# A two-helix minibinder against a Pontibacillus IDEAL domain-containing protein

A phenylalanine on one of the target's helices meets both helices of the starting binder, amid nonpolar side chains bordered by charged ones. The target is an IDEAL domain-containing protein from Pontibacillus, possibly just one domain of it, and the binder has 87 residues.

Target sequence: MYPSYLVTTAFKHEVDCFCTEIRHTNTIIFRKGDRITLTEECQFVEEIGWYTKILLNEMYTAYVVLEEIESLNKMGYLRSFIDIELEINYYEYKVNEALDNKDAHTFHCYVERLERLKEQCYPKAFSSERTD

Starting binder: MRREIERVKRFIRNQKEEIKEFKESLRVLQLRLEIVEESENPDQRLIAFLRRQIRKTKLKIRETGEMIERAKELLADLEEELRRAEQ

That phenylalanine is the target's F107. All structures and changes in binding described here are predictions, not measurements. Each mutant alters the incumbent, the best binder so far, and is compared with it.

## The charged middle and the margins

Consider K60R, on the binder's second helix. Relative to the starting design, predicted affinity is lowered. K60 forms a salt bridge with the target's E92, whereas the arginine mutant cannot be placed reliably on the target. The positive charge is preserved, so charge alone does not explain the loss.

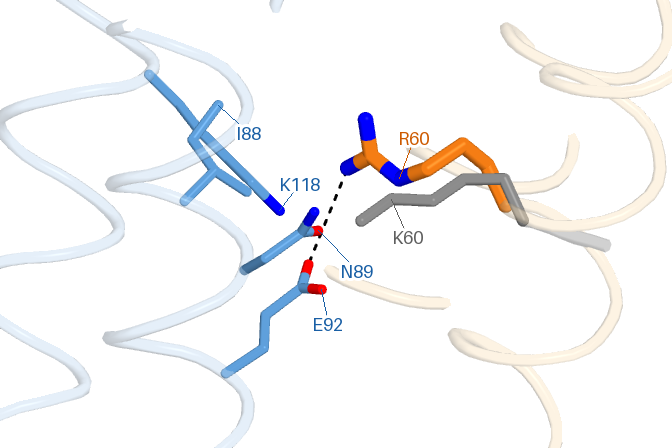
K60R near target I88, N89, E92 and K118, with the old side chain gray, the new one orange and target residues blue. Throughout, dashed lines are the polar contacts of just the one model drawn; the text follows the consensus of the predictions, so the two can differ.

E21D, on the first helix, has essentially no effect on predicted binding. E21 only grazes the target's K124 and A125, and the shorter aspartate makes no lasting contact. There is probably little here to lose.

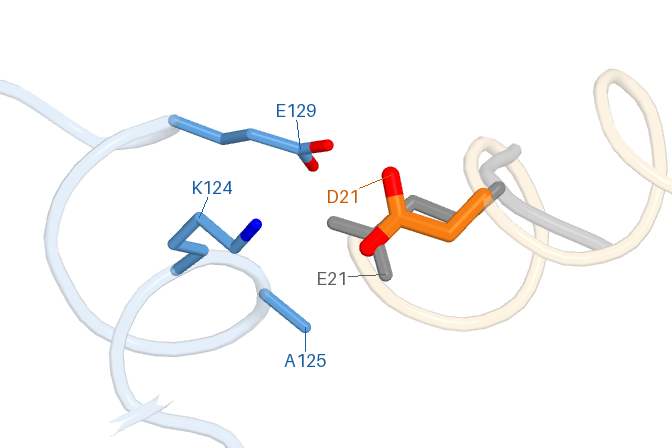
E21D with target K124, A125 and E129.

The K60N mutant's computed affinity decreases. Asparagine is short and neutral, so it cannot reproduce the lysine's salt bridge to target E92. Since arginine also falls short, this design may depend on lysine's particular reach and flexibility, but there is no dependable pose to confirm that.

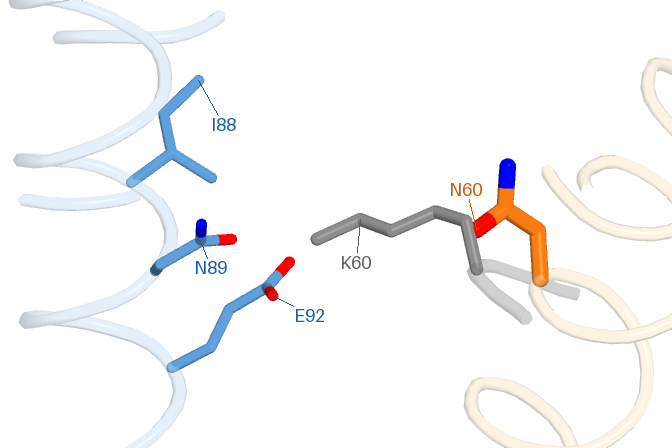
K60N with target I88, N89 and E92.

With F49H included, on the second helix, the binder is expected to outbind the incumbent. F49 rests against the target's M1, while histidine finds no steady partner, and binder R10 also loses its salt bridge to target E115. A more polar ring may suit this edge, but the contacts do not explain the gain. F49H is carried forward.

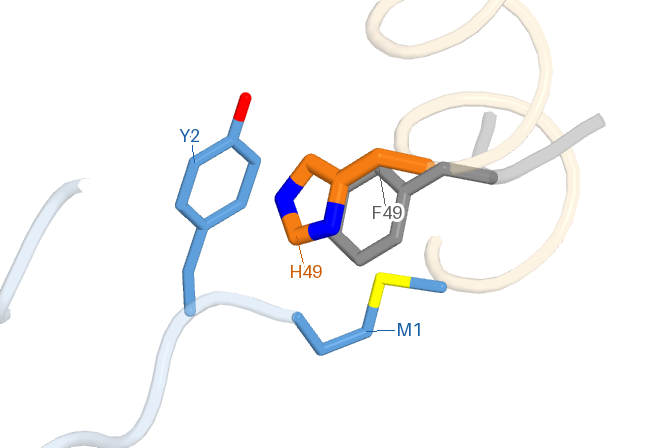
F49H with target M1 and Y2.

## The central helical face

Put simply, M67Q is predicted to make the binder stick less tightly. M67, on the second helix, lies against the target's E92 and V95, and with glutamine the binder's position becomes uncertain. Glutamine is similar in length, which suggests that methionine's nonpolar character is what suits the valine.

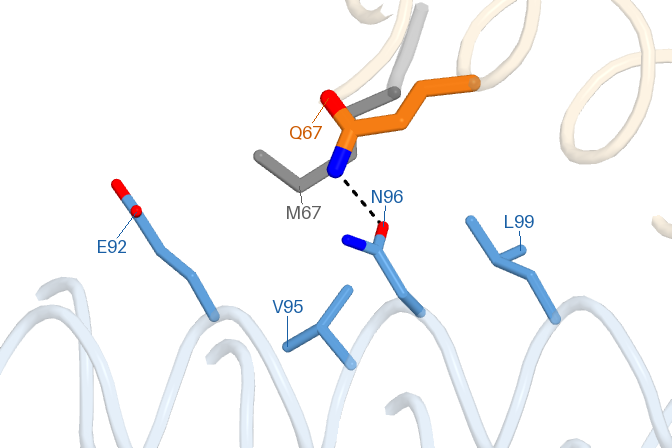
M67Q with target E92, V95, N96 and L99.

What K60N, M67H and R70N do together is sharply reduce predicted binding. The incumbent's K60 pairs with target E92, its M67 covers V95, and its R70 hydrogen-bonds to N96, leans on L99 and forms a salt bridge with D100. The mutant, which has no reliable pose, gives up positive charge and long side chains along this acidic stretch. The blame cannot be apportioned, though K60N is already unfavorable alone.

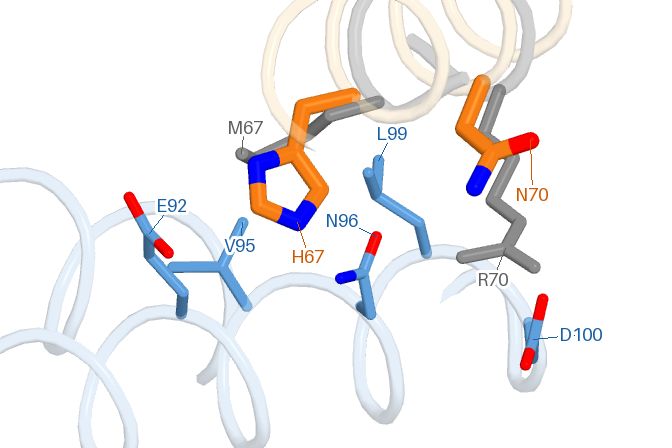
M67H and R70N, overlaid on the earlier design's pose, with target E92, V95, N96, L99 and D100.

Consider E18S, K60L and A71L together. Predicted affinity falls far below the incumbent's, and no trustworthy pose emerges. Serine cannot keep the salt bridge from E18, on the first helix, to target K118, nor can leucine keep the one from K60 to target E92. A71 only brushes the target's L99, and a larger residue might either fill that gap or crowd it. These effects cannot be separated.

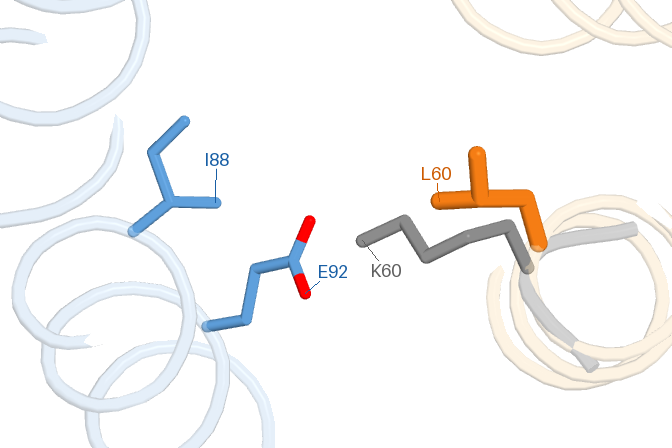
K60L, overlaid on the earlier design's pose, with target I88 and E92.

E18P greatly weakens predicted binding. E18 lies along the target's K118 and pairs with its charge, while the proline mutant has no convincing placement. Proline removes the charge and also lacks the backbone hydrogen-bond donor a helix needs, so damage to the first helix may contribute.

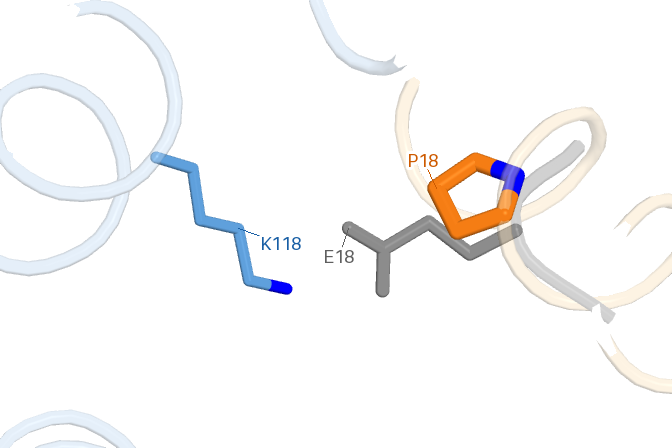
E18P with target K118.

The R10N mutant's computed affinity is about the same as the incumbent's. On the first helix, R10 has already lost its link to target E115, and asparagine makes no stable contact either. The position seems tolerant in this pose.

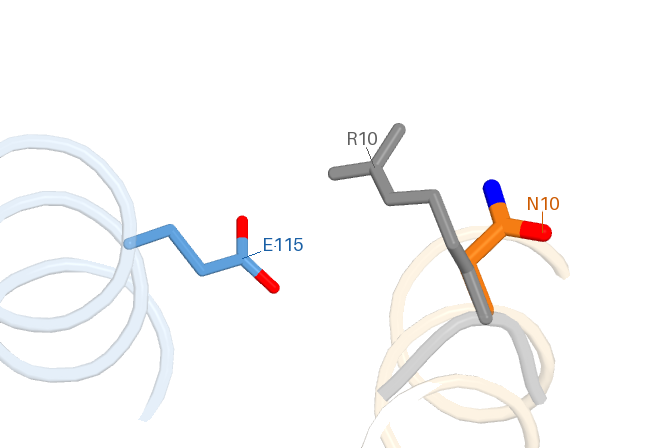
R10N with target E115.

With R70A included, the binder is expected to underperform the incumbent. Alanine still touches the target's L99, but the hydrogen bond to N96 and the salt bridge to D100 are gone. This suggests that the arginine's polar tip contributes something that nonpolar contact alone does not replace.

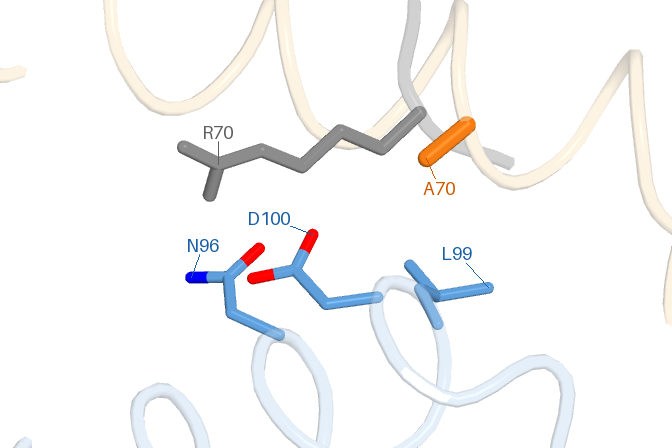
R70A with target N96, L99 and D100.

Put simply, M67N makes the modelled binder stick far less tightly. Methionine's contacts with target E92 and V95 give way to an uncertain pose. Asparagine is polar like glutamine, but shorter and less comfortable in a helix, which may explain its larger penalty.

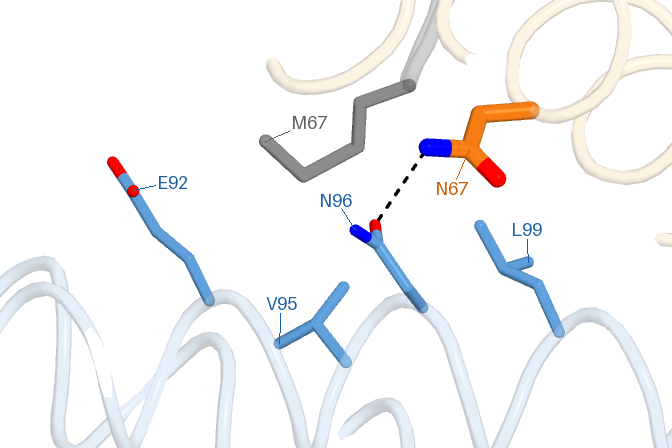
M67N with target E92, V95, N96 and L99.

What E18L does is greatly reduce predicted binding. Leucine suits a helix but cannot replace the salt bridge to target K118, and the mutant has no dependable pose. In this background, the glutamate may help hold the first helix in position.

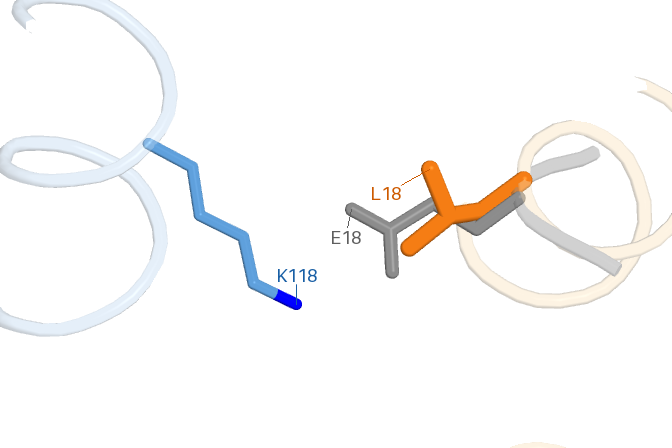
E18L, overlaid on the earlier design's pose, with target K118.

## The strand edge and the acidic stretch

Consider Q53R, on the second helix. Relative to the incumbent, predicted affinity is raised. Q53 has no steady partner, whereas arginine reaches the target's R35 and E58 and forms a salt bridge with the latter, apparently outweighing the like charge of R35. Elsewhere, binder E18 pairs with target R130, binder L29 meets target E58, and binder M67 extends to target N96. Q53R is carried forward.

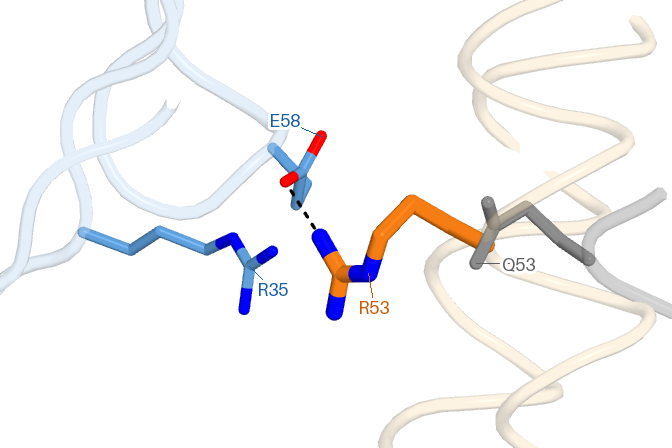
Q53R with target R35 and E58.

K60R, applied to this incumbent, has essentially no effect on predicted binding. Arginine now keeps the lysine's salt bridge to target E92, while binder E18 loses target R130 and sits near the like-charged E92. The earlier penalty therefore seems to depend on the rest of the binder. The incumbent keeps K60.

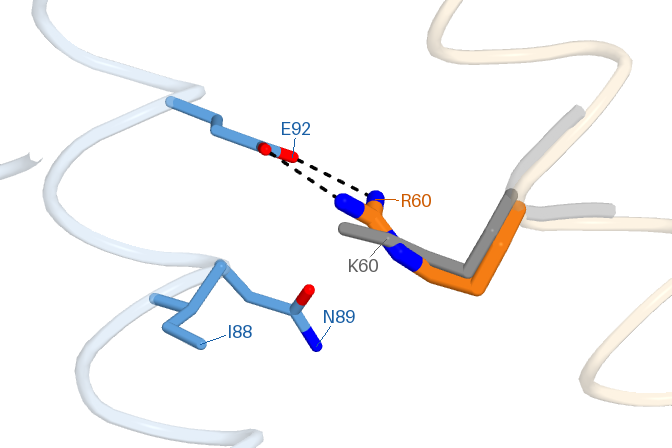
K60R with target I88, N89 and E92.

## The two ends of the interface

The L74Y mutant's computed affinity increases. L74, late in the second helix, touches the target's L99 and F107. Tyrosine keeps L99 and trades F107 for K102, whose long aliphatic stem plausibly suits a flat ring. Binder E4, F11 and H49 gain contacts with target A104, V95 and E58 respectively, while the links from binder E18 to R130 and L29 to E58 lapse. L74Y is carried forward.

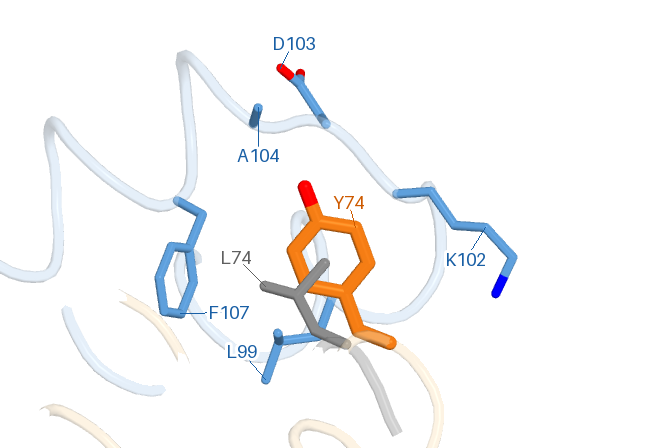
L74Y with target L99, K102, D103, A104 and F107.

With E21F included, the binder is expected to track the incumbent closely. Neither glutamate nor phenylalanine holds a steady target contact here. As with aspartate, the side chain's chemistry seems to matter little without a partner, and E21 stays.

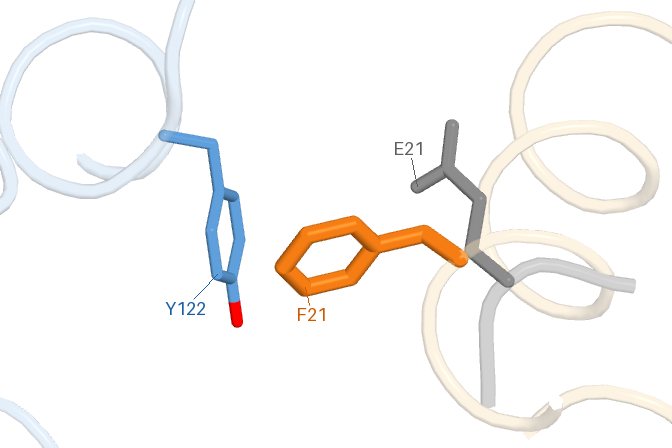
E21F with target Y122.

Put simply, combining R10K, R45M and Y74E is predicted to make the binder stick far less tightly, and its placement becomes unreliable. In the incumbent, R10 again pairs with target E115, a role lysine could in principle fill. Methionine cannot preserve the salt bridge from R45, on the second helix, to target E40, and may alter its contact with Y2. Glutamate replaces the ring against target L99 and K102 with a charge. Both of these losses are plausible causes, but neither is isolated.

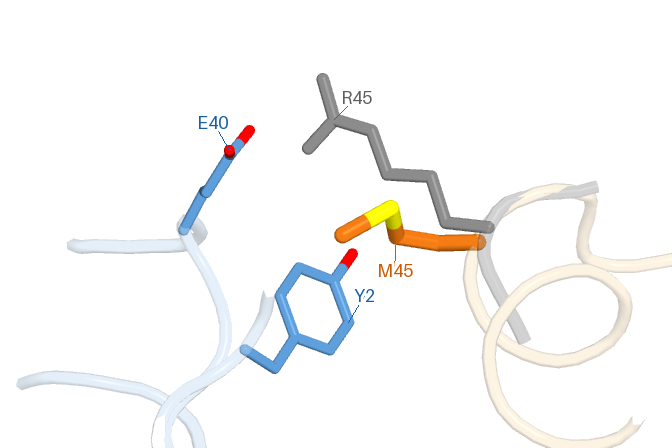
R45M, overlaid on the earlier design's pose, with target Y2 and E40.

What E18L, R53Q and Y74F do together is boost predicted binding, and all are carried forward. The pose shifts. L18 gives up the salt bridge to target K118 but nestles against K118, Y122, A125 and F126, a largely nonpolar patch suited to leucine. Q53 hydrogen-bonds to target R35, replacing the arginine's like-charge encounter there and its salt bridge to E58. F74 keeps target L99 and K102 and adds A104. Binder N14 now rests against target E115 and F126, and binder Q15 hydrogen-bonds to K118, while binder K60 loses its salt bridge to E92.

No single mutation can be credited with the gain over the incumbent. However, this mutant differs from the earlier, poorly scoring E18L mutant only in having phenylalanine instead of leucine at position 74. The value of L18 thus appears to depend on a distant position, perhaps through the way the whole binder sits.

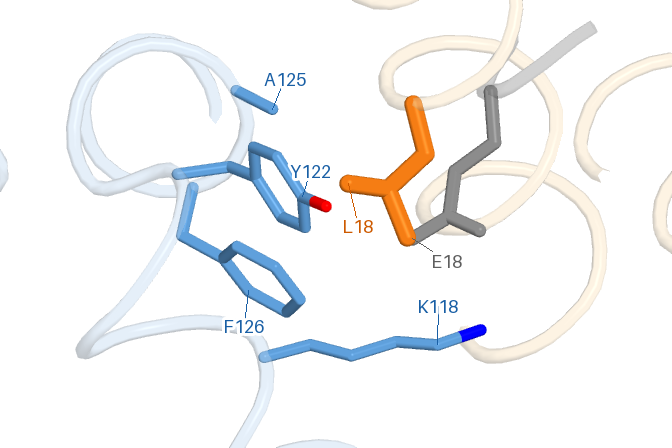
E18L with target K118, Y122, A125 and F126.

## What the target favors

This last mutant is the best overall, with a confidently modelled interface and much stronger predicted binding than the start. Its net mutations are E18L, F49H and L74F.

Final binder: MRREIERVKRFIRNQKELIKEFKESLRVLQLRLEIVEESENPDQRLIAHLRRQIRKTKLKIRETGEMIERAKEFLADLEEELRRAEQ

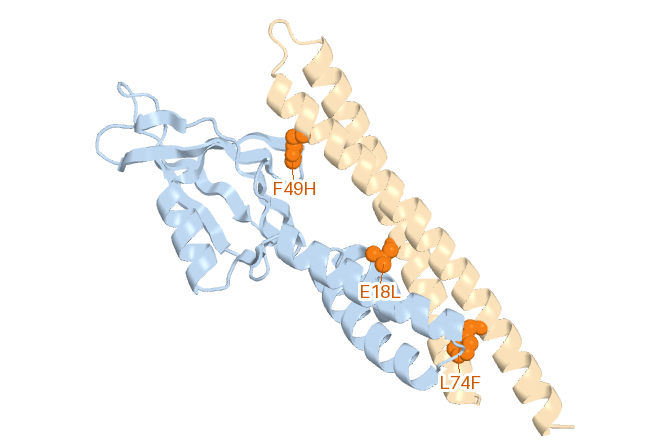
The final complex, with the target pale blue, the binder pale orange and side chains that differ from the start as orange spheres.

The predictions favor nonpolar coverage of the target's helical face: methionine at binder position 67 against V95, and an aromatic ring at 74 against L99 and K102. Binder V8 and F11 cover target F107, though neither is varied. Binder R70 adds a long, positive side chain reaching target N96 and D100. At position 18, the predictions favor leucine against target Y122, A125 and F126 in the shifted pose with F74, but glutamate against K118 while L74 remains.

At the strand edge, they favor histidine at binder position 49, which ends up hydrogen-bonded to target E58. Position 53 can use arginine toward E58 or glutamine toward R35, depending on the pose. Lysine is the safest choice at 60, although its salt bridge is absent from the final design. Positions 10 and 21 tolerate the single mutations tried.

The predictions argue against polar amides at 67, shortening R70, proline at 18, and removing several charged contacts at once. They also caution against assuming that a mutation keeps its effect once the rest of the binder changes.